The starting design is an antibody Fv directed against an ArsR-type helix-turn-helix protein from Bacillota. Its heavy-chain loops gather around the start of one target helix, while the first light-chain loop lies against a positively charged patch at that helix's other end. All structures and binding outcomes described here are computed predictions, not measurements. Numbering runs sequentially along each chain shown.

Target sequence: MEIVDVLKALADETRVRILNLLHREPLCVCDLETVLRISQSNASRHVTKLKTAKLLIGEKQAQWVYYRVDEKTLEQYSFLKELLAREISNHPKCRMDVERLKKYRDSGGNCEHMVKITDD

Starting design: VH: QVQLVQSGAEVKKPGASVKVSCKGSGYTFTKYLLHWVRQAPGQRLEWIGEISPYRGRAYYNQKFKGRVTLTVDISASTAYMELSSLRSEDTAVYYCARPLGVEEDLNDLAVWGQGTLVTVSS VL: DVVMTQSPLSLPVTPGEPASISCRSSQSLVDVEDDEYLNWYLQKPGQSPQLLIYGASNRLSGVPDRFSGSGSGTDFTLKISRVEAEDVGVYYCMQIYGDPLTFGQGTKVEIK

In silico complex, binder last:
Amino acid sequence: MEIVDVLKALADETRVRILNLLHREPLCVCDLETVLRISQSNASRHVTKLKTAKLLIGEKQAQWVYYRVDEKTLEQYSFLKELLAREISNHPKCRMDVERLKKYRDSGGNCEHMVKITDD
Amino acid sequence: QVQLVQSGAEVKKPGASVKVSCKGSGYTFTKYLLHWVRQAPGQRLEWIGEISPYRGRAYYNQKFKGRVTLTVDISASTAYMELSSLRSEDTAVYYCARPLGVEEDLNDLAVWGQGTLVTVSS
Amino acid sequence: DVVMTQSPLSLPVTPGEPASISCRSSQSLVDVEDDEYLNWYLQKPGQSPQLLIYGASNRLSGVPDRFSGSGSGTDFTLKISRVEAEDVGVYYCMQIYGDPLTFGQGTKVEIK
Repeated sequence: MEIVDVLKALADETRVRILNLLHREPLCVCDLETVLRISQSNASRHVTKLKTAKLLIGEKQAQWVYYRVDEKTLEQYSFLKELLAREISNHPKCRMDVERLKKYRDSGGNCEHMVKITDD
Repeated sequence: QVQLVQSGAEVKKPGASVKVSCKGSGYTFTKYLLHWVRQAPGQRLEWIGEISPYRGRAYYNQKFKGRVTLTVDISASTAYMELSSLRSEDTAVYYCARPLGVEEDLNDLAVWGQGTLVTVSS
Repeated sequence: DVVMTQSPLSLPVTPGEPASISCRSSQSLVDVEDDEYLNWYLQKPGQSPQLLIYGASNRLSGVPDRFSGSGSGTDFTLKISRVEAEDVGVYYCMQIYGDPLTFGQGTKVEIK
């Protein structure tokens, strides 16, 4: 039952945080590692589970795979749009993640030029 | 023949540093993470951290609080672990290990180096 | 850190008899998708660790089928249906659910 797979994939704090970031812009795994402060092995595990639930799609650009939210799945399960727009995006941890993403990008961070972010 | 071959045993004094090498062969070095694990005499295995050879990006066990540095030399297919400010408690066999997979199973450590004994004594 | 506790710490066995090793974690190693993040290693005397079981129950290719892993949540078991002389060494469980990765104390299996 496809909806159950989607709900199970959402039942994890890290995956909720990843989905929130990817709802805003495409990111590669190294962007996620830096912004979320998790290991590559941890980030890759969660990205794989989200892909398997059809919540993410990957697109290769040059030598990197960038992930984004699968819009077909958001159209099929309209509650996901509301969940992302209201509940997830307003959560304090998710807002902190967005602030860290902004600092990362403002410092020139991307998959080709990794930078560290300090907490303020 | 997937292999990880480590540098030889080292004897160090407290306060010194050690740098252990791990050369990978028989596979595409840049595709796989490398992990570092140590085992003090009579003690359990202890995870030190992981490094992505392509990116040179490492993630560390916080227990080693800035004393450990993981690096790679892609052209030599060789990873390095440097541990500074050595104490007698750092006497251990140090291993590098490669996981089973490249995108999944990144912590299932399937290929191990032979180990490098580091002895810290005055 | 996730604390891993093995029992027994020493396990003398008679060749041909079964052996059973327990591993308990301080928190669940099972996610909502029912994947288990627990591995088993054997370190034979004078050798590097070798992976036997990953994902609690999946035998690595080349590992004899007398080895089996089971369990869920916080309690996991490695069984050897008929111990052979080559099975002596120290067995470790390892959790890969959280950072840092952590190991159990080890269970020394030896012939009595």

Heavy-chain Leu33, Glu50, Tyr59, Leu106 and Asn107 surround the target's Ile38 to Ser41, and heavy-chain Arg55 and Arg57 pair with target Glu33. Light-chain Asp31, Glu33 and Asp35 all form salt bridges with target Lys49. Each variant is made from, and compared with, the working design, meaning the best one so far.

The first mutation, light-chain Glu33→His, replaces a residue that rests against target Lys8 and Lys49 and pairs with Arg15 and Lys49. The variant ranks about the same and is not kept. Histidine only grazes Lys49, but light-chain Asp31 switches from that lysine to target Arg15 and Arg45, which may offset the loss.

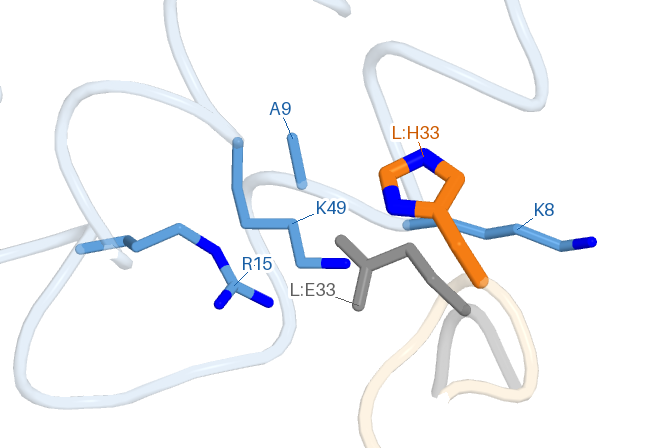
Light-chain Glu33→His, with the old side chain in gray, the new one in orange, and target Lys8, Ala9, Arg15 and Lys49 in blue. Throughout, dashed lines are the polar contacts of just the one model drawn; some don't hold up in repeat predictions, and the text doesn't count them.

The next variant combines heavy-chain Ser52→Tyr and Arg55→Trp with light-chain Val32→Tyr. On the target, the serine brushes Gln40, the arginine contacts Cys30, Trp64 and Glu33, and the valine touches Lys8 and Ala11. The combination ranks worse and is dropped. The aromatic rings add contacts, with tryptophan reaching target Cys111, Glu112 and Met114, but position 55 loses its salt bridge and light-chain Asp31 changes partners. No single mutation can be blamed.

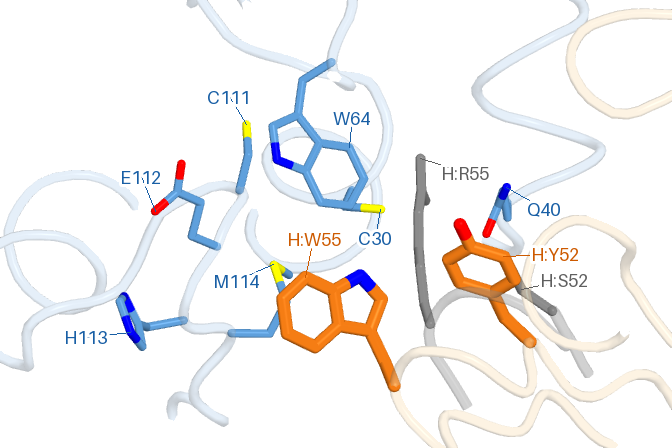
Heavy-chain Arg55→Trp and Ser52→Tyr, with target Cys30, Gln40, Trp64 and Cys111 to Met114.

Heavy-chain Leu106→Ser shortens a side chain that lies against target Ser41. The ranking hardly moves, so leucine stays. Serine keeps only a faint contact, and heavy-chain Glu104 leaves target Thr48, suggesting that neither packing interaction contributes much.

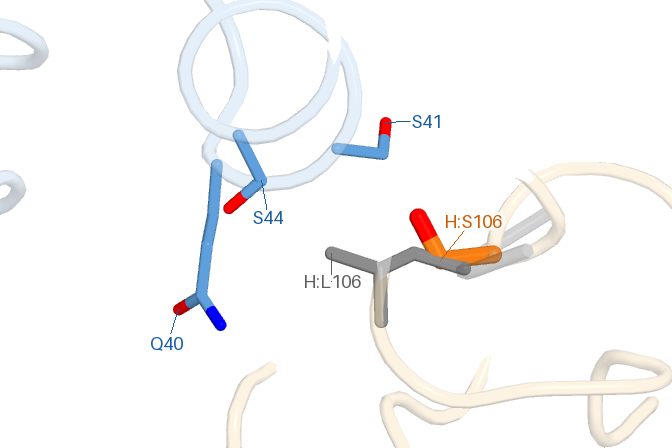
Heavy-chain Leu106→Ser, beside target Gln40, Ser41 and Ser44.

Heavy-chain Tyr59→Val removes a ring that covers target Ile38 and Ser39. This variant is inferior by the score and is discarded. Valine scarcely reaches Ser39, and heavy-chain Glu50 loses its hydrogen bonds to the backbone of target Gln40 and Ser41. The tyrosine probably both supplies packing and steadies the neighboring polar contacts.

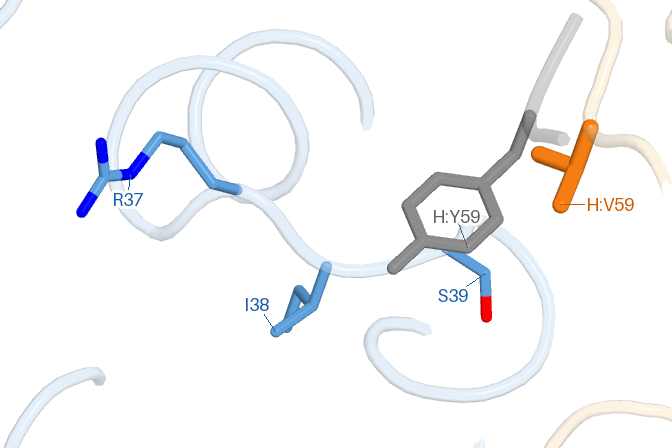
Heavy-chain Tyr59→Val, beside target Arg37, Ile38 and Ser39.

Heavy-chain Arg57→Lys comes together with light-chain Val32→Ile and Asp35→Phe. The arginine engages target Glu33, Thr34 and Met114, the valine Lys8 and Ala11, and the aspartate Lys49. The result ranks worse, leaving the working design unchanged. Lysine preserves the polar contacts but loses Met114, isoleucine loses Ala11, and phenylalanine hardly meets Lys49. The missing aspartate salt bridge is a plausible cause, though the mutations are not separated here.

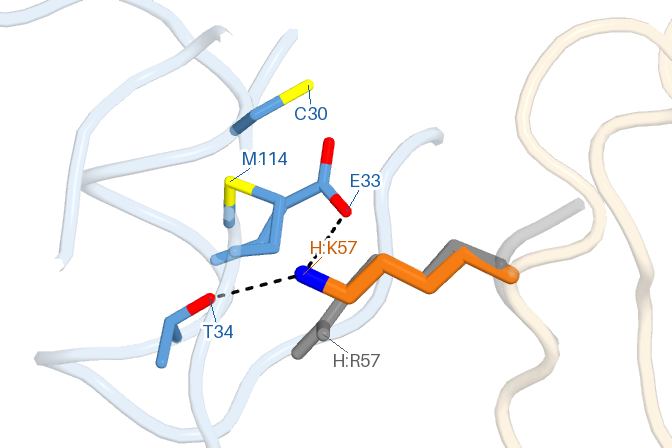
Heavy-chain Arg57→Lys, with target Cys30, Glu33, Thr34 and Met114.

Light-chain Val32→Ser changes only the valine that sits against target Lys8 and Ala11. It is superior by the score and becomes the working design. Serine retains both contacts and adds hydrogen bonds to the Lys8 backbone and to target Arg15, which light-chain Glu33 releases. A small hydroxyl group seems to suit this site because it can satisfy polar partners that valine cannot.

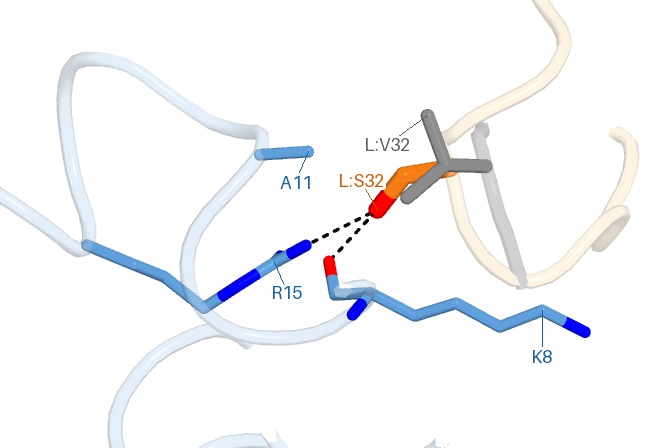
Light-chain Val32→Ser, with target Lys8, Ala11 and Arg15.

Light-chain Asp35→Gln neutralizes a salt-bridge partner of target Lys49. The variant ranks worse, and aspartate is retained. Glutamine still hydrogen-bonds to the lysine, while light-chain Glu33 loses its packing there. Together with the earlier phenylalanine variant, this suggests that position 35 needs the negative charge itself.

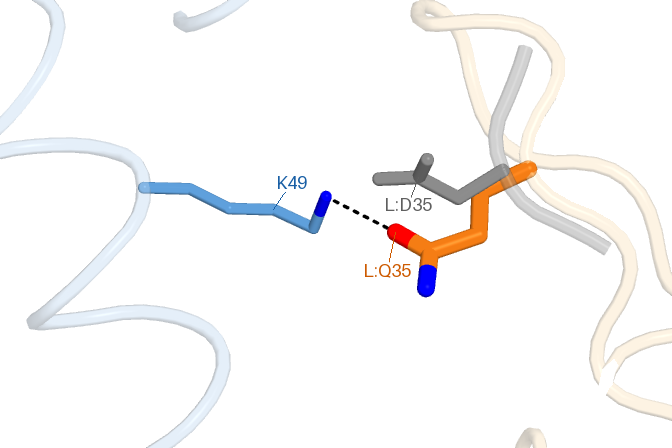
Light-chain Asp35→Gln, beside target Lys49.

Heavy-chain Asn107→Arg lengthens a residue that hydrogen-bonds to target Ser41. It ranks better and is carried forward. Arginine bonds to both Ser39 and Ser41 of the target and lies along Ser41 and Asn42. Its greater reach apparently outweighs the cost of bringing a positive charge near target Arg45.

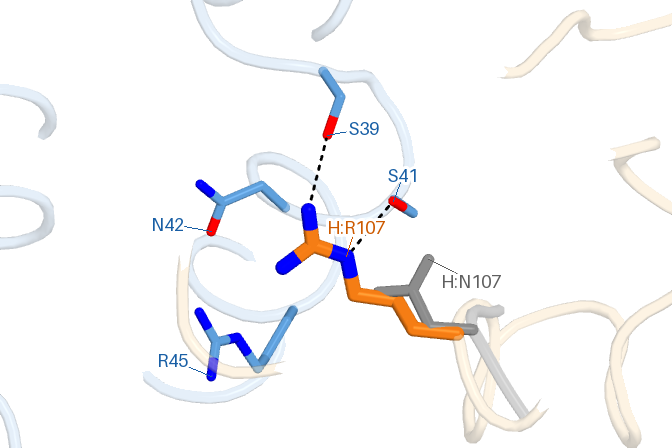
Heavy-chain Asn107→Arg, with target Ser39, Ser41, Asn42 and Arg45.

Light-chain Tyr37→Phe deletes the hydroxyl from a residue that leans on target Arg45 and hydrogen-bonds to Lys49. By the score the two designs are comparable, and tyrosine remains. Phenylalanine keeps the Arg45 contact, so the hydrogen bond appears dispensable, perhaps because the lysine already has acidic partners.

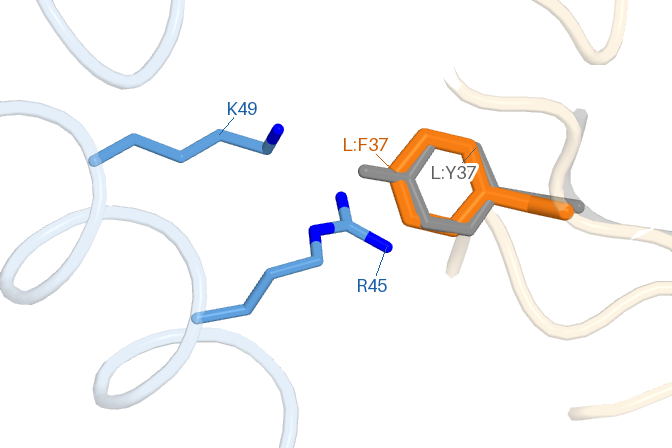
Light-chain Tyr37→Phe, beside target Arg45 and Lys49.

Heavy-chain Tyr54→Thr alters a residue that initially contacts target Gln63 and Trp64 but only skims Gln63 in the working design. The rank is essentially unchanged, and the mutation is left out. Threonine makes no stable target contact, and there was probably little to lose.

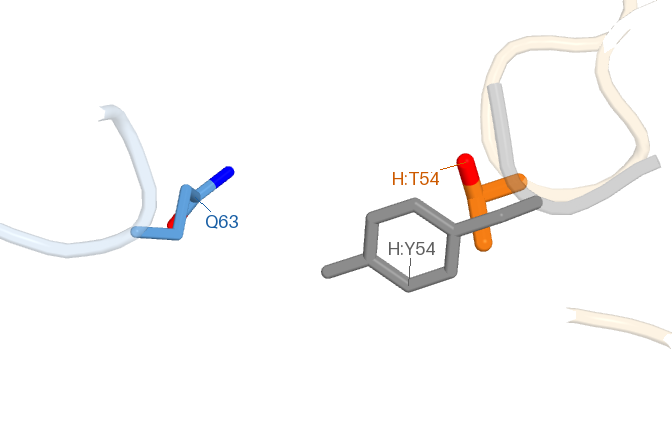
Heavy-chain Tyr54→Thr, near target Gln63.

Light-chain Ile96→Leu reshapes a side chain at a position in marginal contact with target Arg45. The variant ranks about level and is not adopted. Leucine has no lasting contact with the target, consistent with a minor role for this side chain.

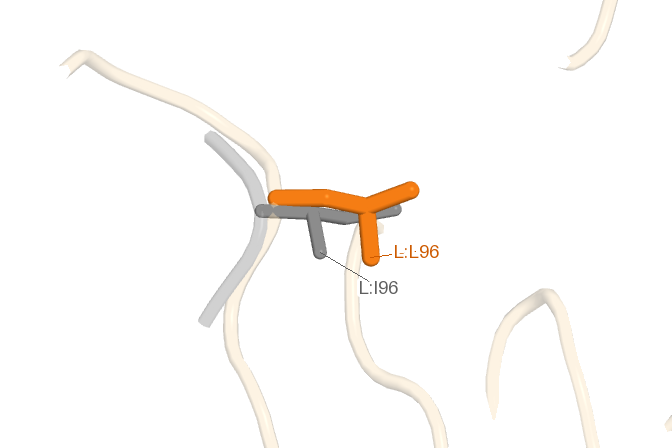
Light-chain Ile96→Leu, with no target residue close enough to be drawn.

In light-chain Tyr97→Phe, the original residue hydrogen-bonds to target Asp12 through its side chain and to Arg45 through its backbone. Neither design is clearly superior, so tyrosine stays. The Asp12 bond disappears, seemingly at little cost, while the backbone bond, which needs no hydroxyl, survives.

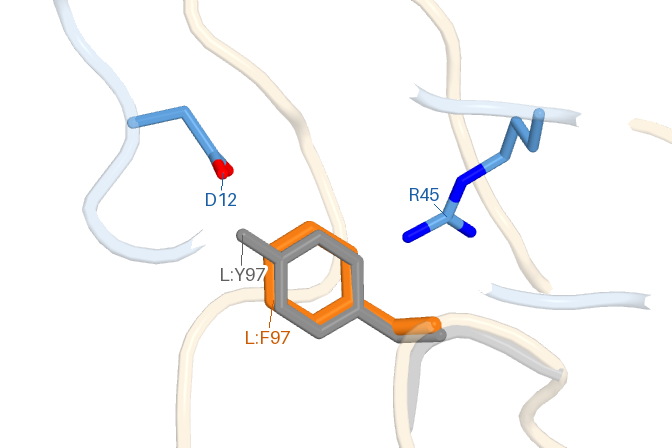
Light-chain Tyr97→Phe, with target Asp12 and Arg45.

Heavy-chain Arg55→Asn replaces a residue that now touches target Cys30 and Gln40 and pairs with target Glu33. The variant ranks much the same and is set aside. Asparagine makes only glancing contacts, and heavy-chain Arg57 also loses its salt bridge to that glutamate. These charge pairs seem to matter less than the one made by light-chain Asp35.

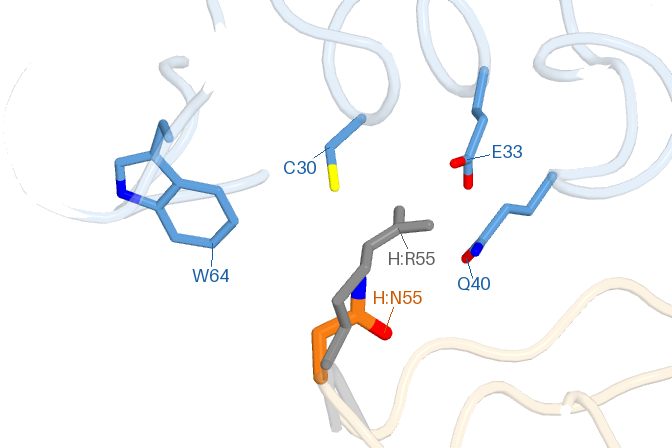
Heavy-chain Arg55→Asn, with target Cys30, Glu33, Gln40 and Trp64.

Light-chain Asn58→Thr changes a residue in the second light-chain loop that has no persistent target contact. The ranking holds steady, and asparagine is kept. Threonine likewise fails to engage the target, which is the likely explanation.

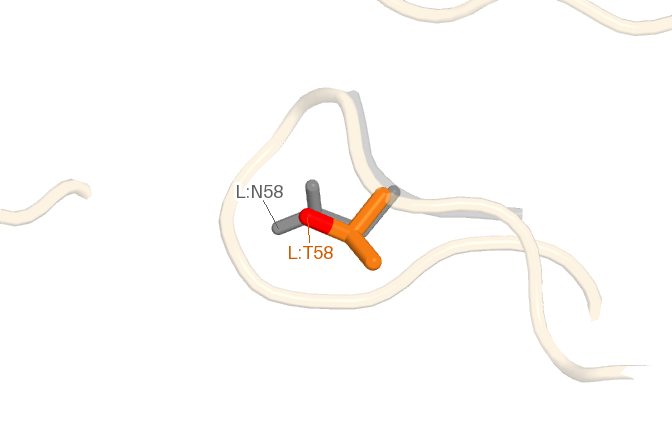
Light-chain Asn58→Thr, with no target residue near enough to be shown.

Light-chain Tyr37→Leu removes the aromatic side chain that meets target Arg45 and Lys49. The outcome is a near tie, and the working design stands. Leucine still contacts Arg45, while light-chain Asp31 gains salt bridges to target Arg15 and Arg45 but approaches the like-charged Asp12. As with phenylalanine, hydrophobic packing appears sufficient at position 37.

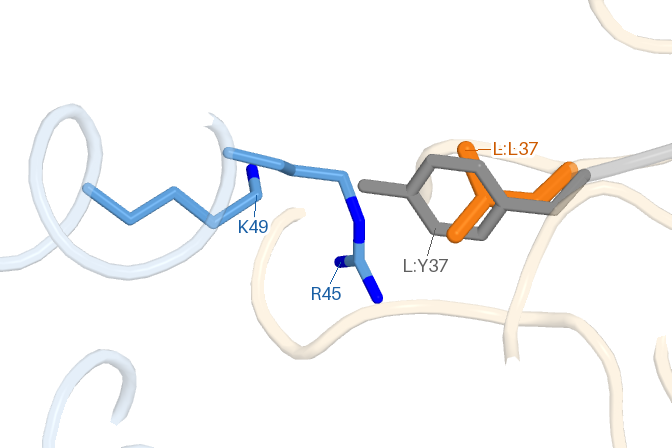
Light-chain Tyr37→Leu, beside target Arg45 and Lys49.

Light-chain Glu33→Phe exchanges a glutamate that by now touches target Lys8 and pairs only with Lys49. This variant ranks better and becomes the working design. The ring settles against target Lys8, Ala9 and Lys49. Lysine has a long hydrocarbon stem beneath its charge, so even a basic patch can offer nonpolar surface. Covering it is probably worth more than the salt bridge, and the more polar histidine, tried in the starting design, makes no such packing.

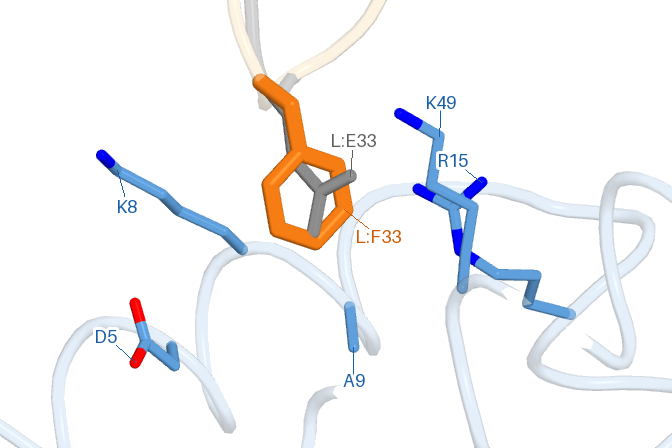
Light-chain Glu33→Phe, with target Asp5, Lys8, Ala9, Arg15 and Lys49.

Heavy-chain Ser52→Asn and Arg57→Asn are combined with light-chain Ile96→Thr. The serine lightly contacts target Gln40, the arginine pairs with target Glu33 and touches Met114, and the isoleucine backbone now bonds to target Arg45. By the score this variant is superior, and all three mutations are kept. Heavy-chain Asn52 packs against Gln40 and hydrogen-bonds to it, while Asn57 trades the salt bridge for a hydrogen bond and retains Met114. Light-chain Thr96 preserves the backbone bond. The new Gln40 bond is a plausible source of the gain, but no variant isolates it.

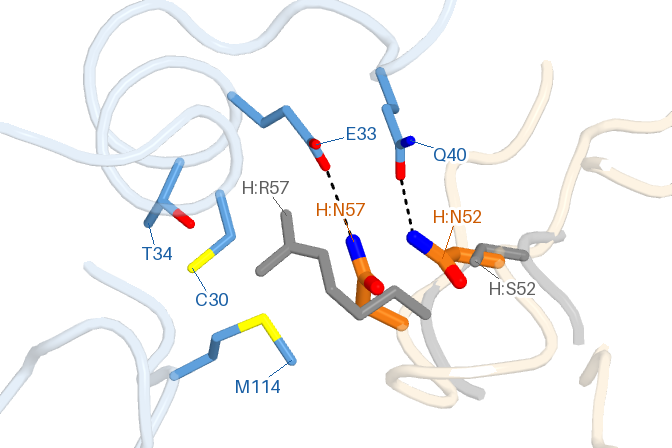
Heavy-chain Arg57→Asn and Ser52→Asn, with target Cys30, Glu33, Thr34, Gln40 and Met114.

That variant is the best overall. It carries heavy-chain Ser52→Asn, Arg57→Asn and Asn107→Arg, with light-chain Val32→Ser, Glu33→Phe and Ile96→Thr. It ranks far better than the starting design, and its interface is predicted with confidence.

Final design: VH: QVQLVQSGAEVKKPGASVKVSCKGSGYTFTKYLLHWVRQAPGQRLEWIGEINPYRGNAYYNQKFKGRVTLTVDISASTAYMELSSLRSEDTAVYYCARPLGVEEDLRDLAVWGQGTLVTVSS VL: DVVMTQSPLSLPVTPGEPASISCRSSQSLVDSFDDEYLNWYLQKPGQSPQLLIYGASNRLSGVPDRFSGSGSGTDFTLKISRVEAEDVGVYYCMQTYGDPLTFGQGTKVEIK

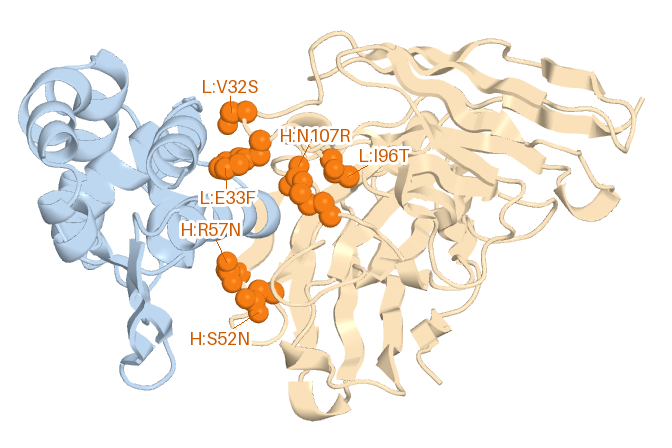
The whole final complex, with the target in pale blue, the binder in pale orange and the side chains that differ from the start as orange spheres.

Around target Ile38 to Asn42, the predictions favor a hydrogen-bond network backed by aromatic packing: heavy-chain Glu50, the long Arg107 and the ring of Tyr59. Asparagines at heavy-chain 52 and 57 fit alongside, although they are supported only as a set with light-chain Thr96. At the target's basic patch of Lys8, Arg15 and Lys49, the predictions favor a mixed light-chain surface, with a small hydroxyl at 32, a nonpolar ring at 33 and a negative charge at 35. Light-chain 37 accepts each of the hydrophobic side chains tried, light-chain 96 and 97 hold target Arg45 through their backbones, and heavy-chain 54, 55 and 106 tolerate smaller residues.

The changes to avoid for predicted binding are shrinking heavy-chain Tyr59 and neutralizing light-chain Asp35. Bulky replacements at light-chain 32 and heavy-chain 52 and 55 also warrant caution, though they rank worse only in combinations and are untested alone.